Engineer: The surface this nanobody covers is mostly helical, with adjoining loop residues, on a STAS domain-containing protein from Hyphomicrobiales.

The target sequence is: MPFEVREGVVALKGACTIEEAEALHEAVRDLGDARFDLSGTSYMHTAIVQVILASGGTLAARPAEVDPVLGACLDTLRPA

The starting nanobody is: EVQLVESGGGLVQAGGSLRLSCVASGITVSNSLLAWYRQPPGNERDWVATIVGSFTLYADSVKGRFTVSRDNAKNTLYLQMNSLEPEDTATYYCWDHDNRIWGQGTLVTVSS

Backbone model:
Amino acid sequence: MPFEVREGVVALKGACTIEEAEALHEAVRDLGDARFDLSGTSYMHTAIVQVILASGGTLAARPAEVDPVLGACLDTLRPA
Amino acid sequence: EVQLVESGGGLVQAGGSLRLSCVASGITVSNSLLAWYRQPPGNERDWVATIVGSFTLYADSVKGRFTVSRDNAKNTLYLQMNSLEPEDTATYYCWDHDNRIWGQGTLVTVSS
């Protein structure tokens, strides 16, 4: 189960591939002020990263491990 | 097969400019999370810049001097490097996030 939405928090779990991008985009759009919990992620496809960055949302929790490229992307989000 | 080929490196005087190219095949640069890294002689690879969608991101050491861009028709990633310093001397690599593929690198030497 790649993500769930609960009380405005979008929690990504495990590997989020391109297959989840459309559903994530719709969920994020409908919220309007998404708060991302990435603590449970292991992988994010480029399409998932683009949805998160374009949302203008906040970062509620970081991934446990993050490479410099993904870290720089996440630093553009507002802190929770 | 995914392949990334860098070019445009060379010897340049401090204060000068250089544009690097990374020609991609097997991916579409417009849909990719792409990055430039550099490896100074005897050191580890360091992140330089990232492009994803409409976002461009830079390491603090290069902000204001370097610009990453792409040409979708040529399926090519660019790094425009201005106001070069001797500390910018390195082999520059392009990187593809989804496939975890490196190019072969192109050497940039900045002399004082």

Analyst: The site includes the target's loop residues Y43 to H45 and D67, and helical stretches from T46 to A54 and P68 to T76. Numbering is sequential along each chain, with no antibody scheme. Nothing here is measured; every structure and outcome is predicted.

Engineer: The first design is G53T+D98V. G53 in CDR2 grazes target Q50, while D98 in CDR3 hydrogen-bonds to target Y43, H45 and T46. Does the pair weaken or strengthen predicted binding?

Analyst: It weakens it greatly, leaving no reliable pose. Valine cannot make aspartate's side-chain hydrogen bonds, a plausible cause, though two swaps are involved.

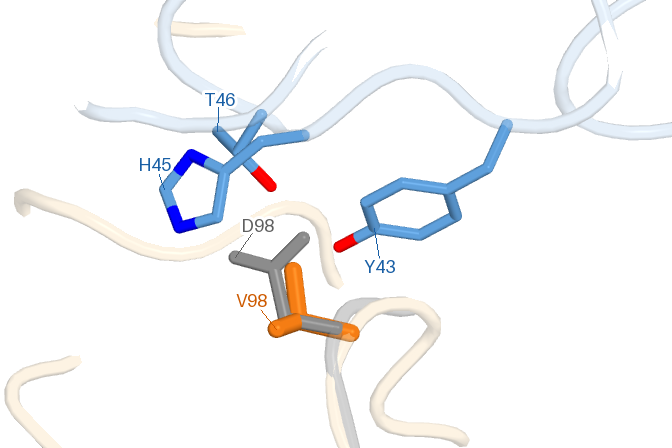
D98V, overlaid on the earlier pose near target Y43, H45 and T46, with the old side chain gray, the new one orange and target residues blue. In every panel, a dashed line is a polar contact in that particular model; the description keeps to bonds found in a majority of the models.

Engineer: A35L+D98E changes that aspartate and CDR1's A35, which brushes target V69. If built, would it beat the current lead?

Analyst: Probably not; it's predicted to fall far short, without a convincing placement. Glutamate keeps the charge but may reach too far, or leucine may crowd the interface.

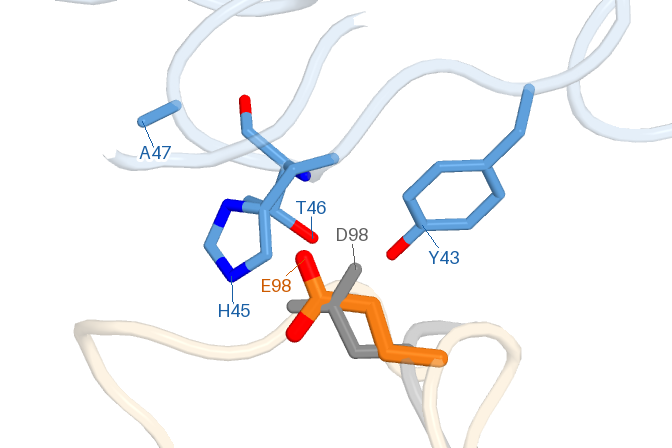
D98E, overlaid on the earlier pose near target Y43, H45, T46 and A47.

Engineer: H97 in CDR3 hydrogen-bonds to the backbone of target M44. How's predicted binding affected by H97D?

Analyst: Very negatively, and the model cannot settle on a pose. A negative charge may be unwelcome so near target D67.

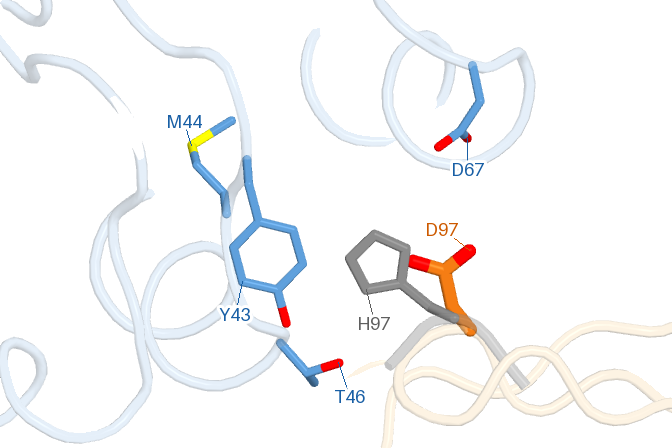
H97D beside target Y43, M44, T46 and D67.

Engineer: Does H97Y, replacing the same M44 partner, weaken or strengthen binding?

Analyst: It strengthens predicted binding and becomes the current lead. The M44 bond stays, and binder R100 gains a salt bridge to target D67. The larger ring may help seat CDR3.

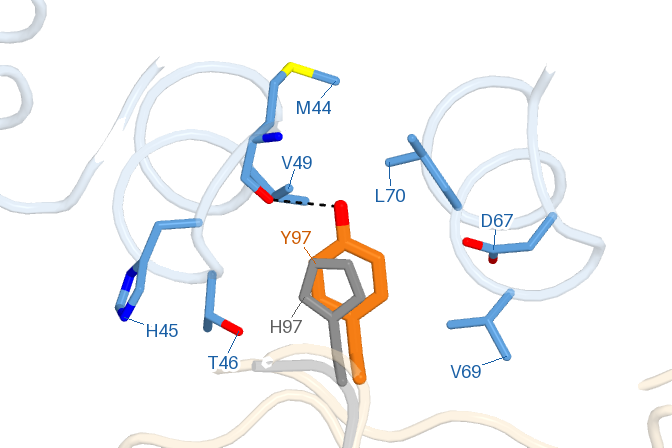
H97Y among target M44, T46, D67, V69 and L70.

Engineer: Would D98Q, at the position bonded to target Y43, H45 and T46, outbind this lead?

Analyst: Probably not; the prediction is far worse. Glutamine still bonds to Y43 and T46, but not H45, and binder L33 and W47 lose some packing. The site appears to need aspartate's short reach, its charge, or both.

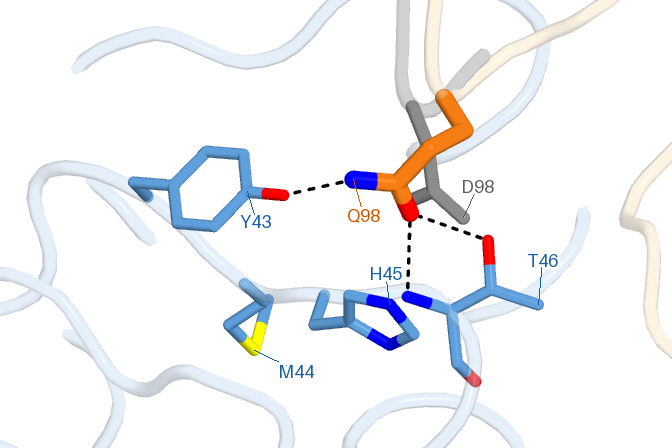
D98Q beside target Y43, M44, H45 and T46.

Engineer: L33 in CDR1 rests against target T46, V49 and V69, and Y97 holds the M44 backbone. What does L33M+Y97G do to binding?

Analyst: It's predicted to suffer badly, with no dependable pose. Glycine removes the ring and may loosen CDR3, while methionine may fit less snugly. Either could be responsible.

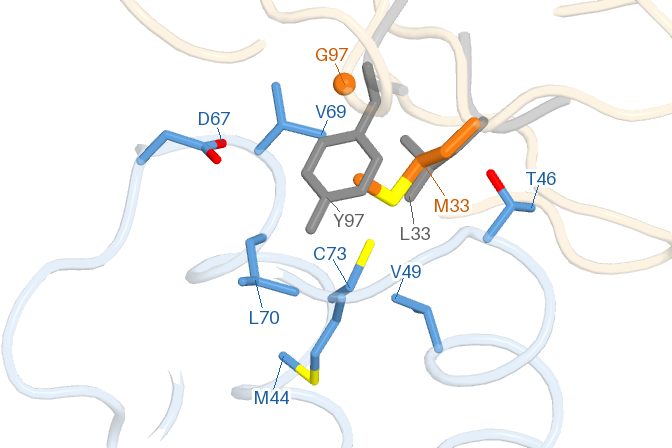
L33M+Y97G near target M44, T46, V49, D67 and V69.

Engineer: N31 in CDR1 skims target T46 and Q50, and R100 pairs with target D67. Is binding weaker or stronger with N31Y+R100N?

Analyst: Weaker, in the prediction. Y31 only grazes T46, N100 finds no lasting partner, and binder L33 and W47 shed contacts. Losing the salt bridge may matter, but it isn't isolated.

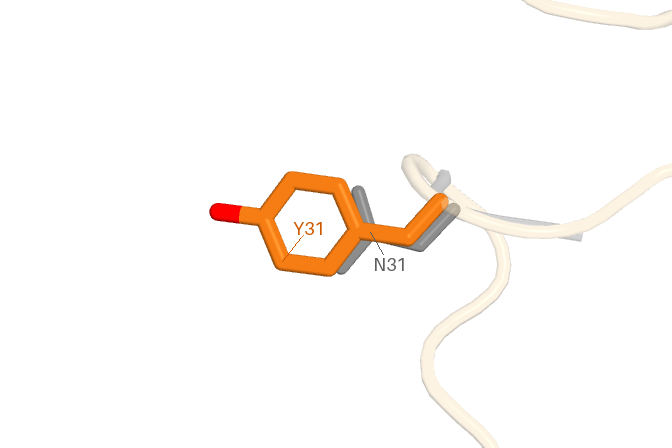
N31Y, with no target residue close enough to be drawn.

Engineer: Suppose G53T were built alone, replacing the glycine that grazes target Q50. Would it beat the current lead?

Analyst: Probably not; they're predicted to be about even, so the lead stays. Threonine now leans on Q50, to no evident benefit. This points to D98V as the trouble in the first design.

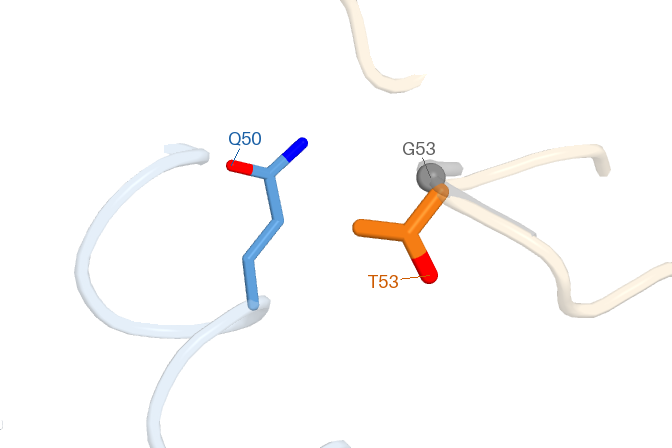
G53T beside target Q50.

Engineer: L57 in CDR2 lies against target A72, C73 and T76, and D98 bonds around target H45. How does binding respond to L57V+D98L?

Analyst: The prediction is far poorer, with no trustworthy pose. Leucine is about aspartate's size but lacks its polar end, and valine may shorten the reach to the helix.

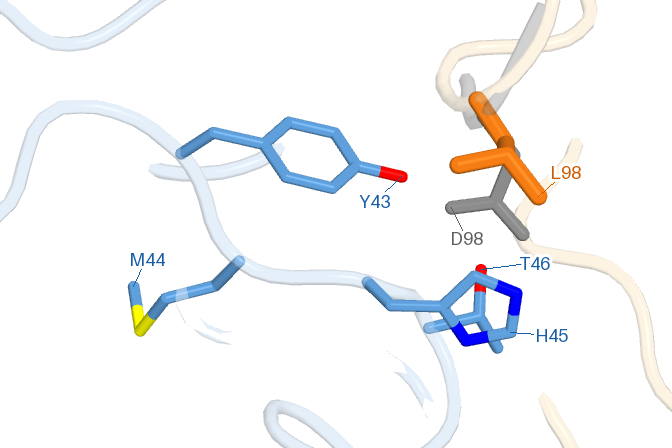
D98L, overlaid on the earlier pose near target Y43, M44, H45 and T46.

Engineer: N31Y+D98I replaces the light touch on target T46 and Q50 along with that bonding aspartate. Weaker or stronger?

Analyst: Much weaker, by prediction, and the binder's placement is uncertain. Isoleucine would probably leave the target's polar groups unsatisfied, though N31Y may contribute.

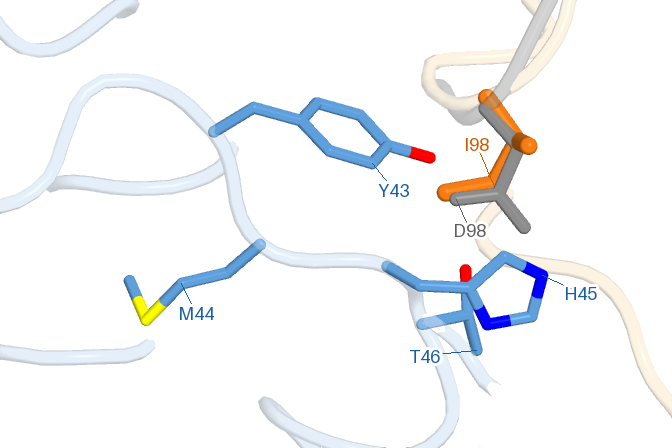
D98I, overlaid on the earlier pose near target Y43, M44, H45 and T46.

Engineer: Would L57D, changing the leucine on target A72, C73 and T76, bind better than the current lead?

Analyst: Probably not; it's expected to trail by a long way. Aspartate keeps only A72, although binder L33 picks up C73 and F55 picks up T76. A short acid probably covers this helix poorly and may be repelled by target D75.

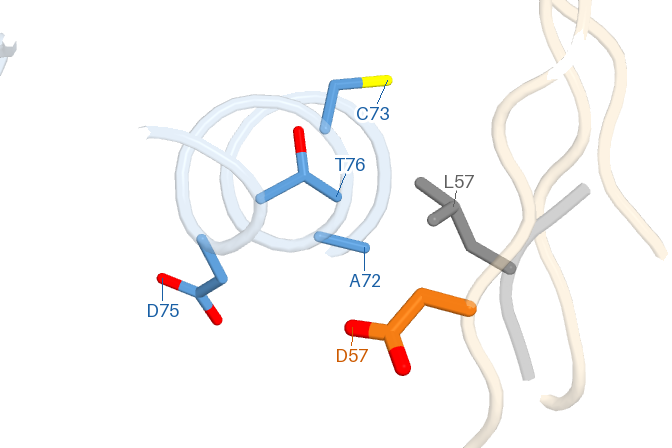
L57D beside target A72, C73, D75 and T76.

Engineer: Y97H+R100D alters the partners of target M44 and D67. How's binding affected?

Analyst: Very negatively, according to the model. Histidine keeps the M44 bond, but D100 has no stable contact. The design undoes the earlier tyrosine gain and replaces D67's partner with a like charge, so both swaps probably cost something.

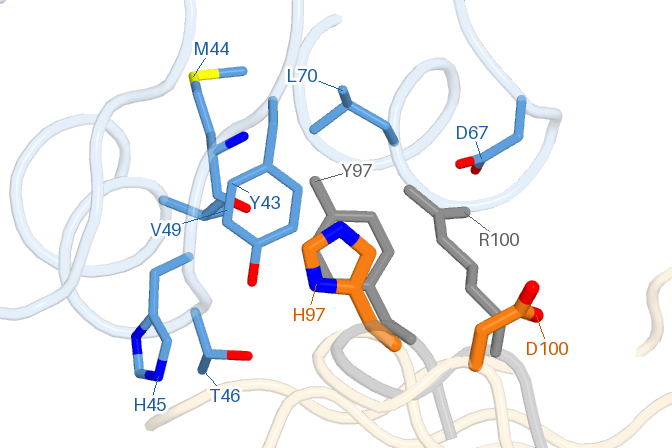
Y97H+R100D near target M44, H45, T46 and D67.

Engineer: Does L33N, replacing the leucine against target T46, V49 and V69, weaken or strengthen binding?

Analyst: It sharply weakens predicted binding. Asparagine hydrogen-bonds to T46 but gives up both valines. The pose moves, with framework Y37 leaving target V69 and framework W47 leaving target P68 and A72. Nonpolar bulk here seems to hold the binder in register.

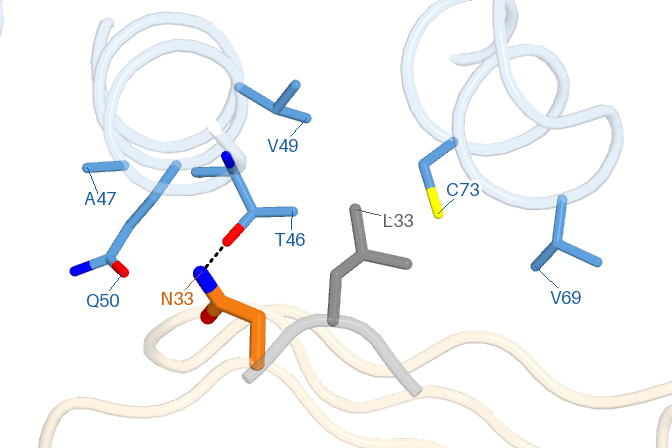
L33N among target T46, V49, Q50, V69 and C73.

Engineer: V52 in CDR2 touches target Q50, and L57 covers target A72, C73 and T76. If V52I+L57R were built, would it beat the current lead?

Analyst: Most likely, yes; it's predicted to bind better and takes over as lead. I52 reaches target T46, V49, Q50 and L53, while binder L33 trades V49 for C73. R57 lies along A72 and T76 and hydrogen-bonds to the A72 backbone. Fuller packing and the added bond could both help.

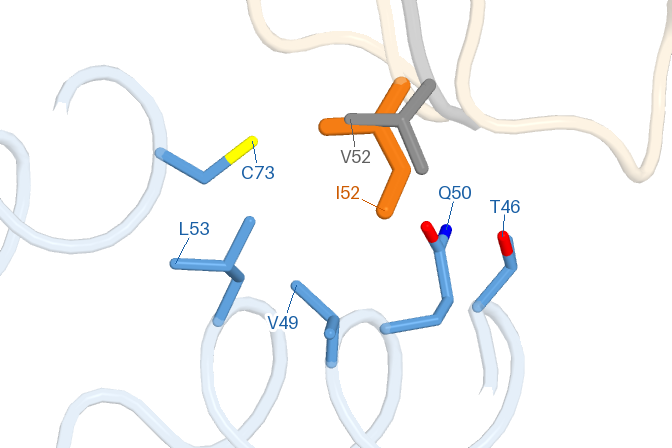
V52I among target T46, V49, Q50, L53 and C73.

Engineer: F55 in CDR2 sits against target L53. What does F55L do to binding?

Analyst: Predicted binding improves, making this the current lead. Leucine contacts target T76 instead. A smaller side chain may fit more easily between the helices, but the contacts alone don't explain the gain.

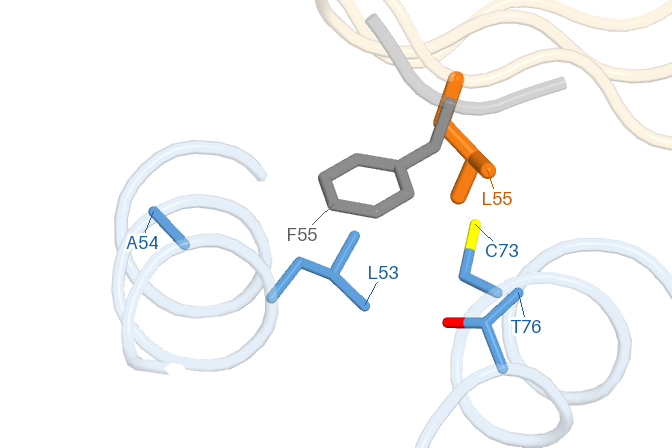
F55L near target L53, A54, C73 and T76.

Engineer: Y97 bonds to the target's M44 backbone and now also touches D67. Does Y97R weaken or strengthen binding?

Analyst: It weakens it in the prediction. Arginine keeps the M44 bond, reaches target V69 and L70, and forms a salt bridge with D67, but binder R100 loses its own. The bridge merely changes hands, and the ring probably suited this spot better.

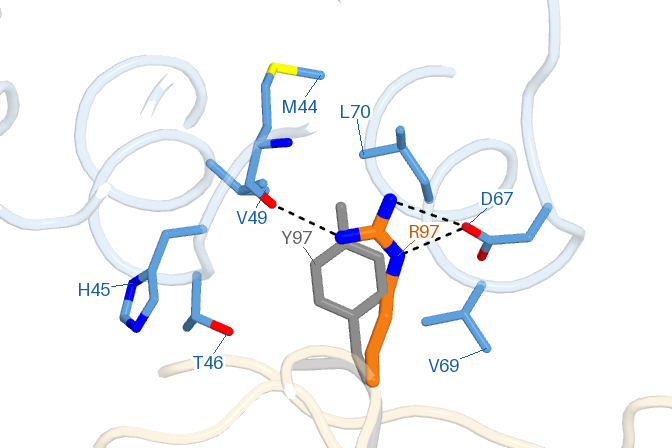
Y97R among target M44, D67, V69 and L70.

Engineer: R57 bonds to the target's A72 backbone and touches T76, while R100 pairs with target D67. Would R57L+R100D outbind the current lead?

Analyst: Probably not; it's predicted to fall short. L57 covers A72, C73 and T76 without the hydrogen bond, D100 has no steady partner, and binder L55 slips off T76. Both arginines' polar links go together, so neither loss can be singled out.

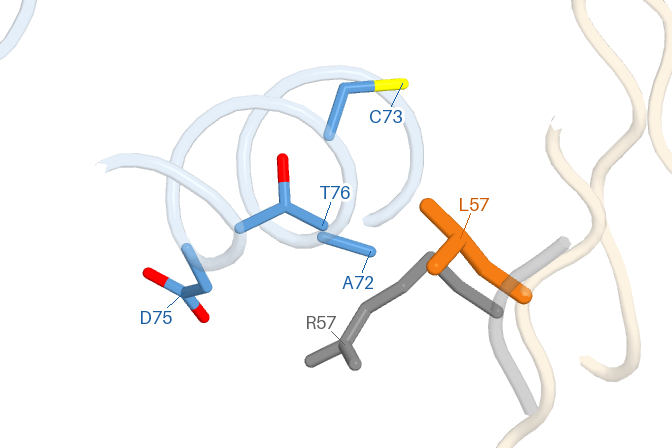
R57L beside target A72, C73, D75 and T76.

Engineer: Which design is best overall?

Analyst: The one carrying V52I+F55L+L57R+H97Y. It's predicted to bind far better than the start, with a confidently modelled interface.

Its sequence is: EVQLVESGGGLVQAGGSLRLSCVASGITVSNSLLAWYRQPPGNERDWVATIIGSLTRYADSVKGRFTVSRDNAKNTLYLQMNSLEPEDTATYYCWDYDNRIWGQGTLVTVSS

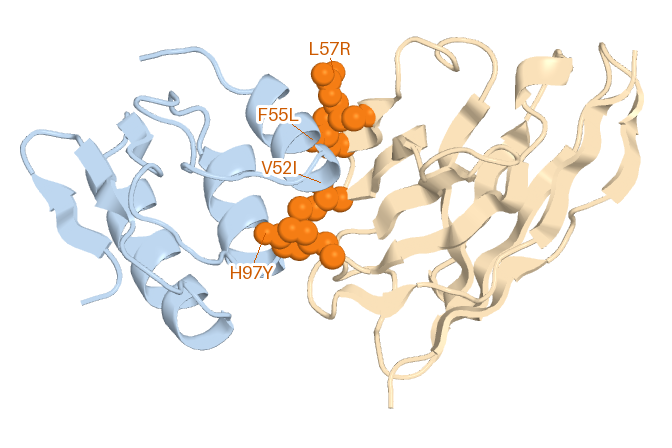
The whole final complex, with the target pale blue, the binder pale orange and side chains that differ from the start as orange spheres.

Engineer: What does this target want from a binder?

Analyst: The predictions favor a polar anchor in CDR3 beside nonpolar packing on the helices. Binder D98 bonds to target H45 and T46, and every design replacing it fares far worse. At binder position 97, tyrosine is preferred to histidine, arginine or aspartate, bonding to the target's M44 backbone. R100 seems worth keeping opposite target D67, though it is never swapped alone.

On the helices, they favor binder L33 against target T46, V69 and C73, with binder Y37, W47, T50 and W95 covering the patch from P68 to A72. In CDR2, they favor leucine at 55 against target T76 and, as a pair, isoleucine at 52 on the target's T46 to L53 stretch with arginine at 57 reaching its A72 backbone.

They argue against acids at binder positions 57, 97 and probably 100, a small polar residue at 33, and a longer or nonpolar side chain at 98. Extra contact alone, as G53T and Y97R show, need not improve predicted binding.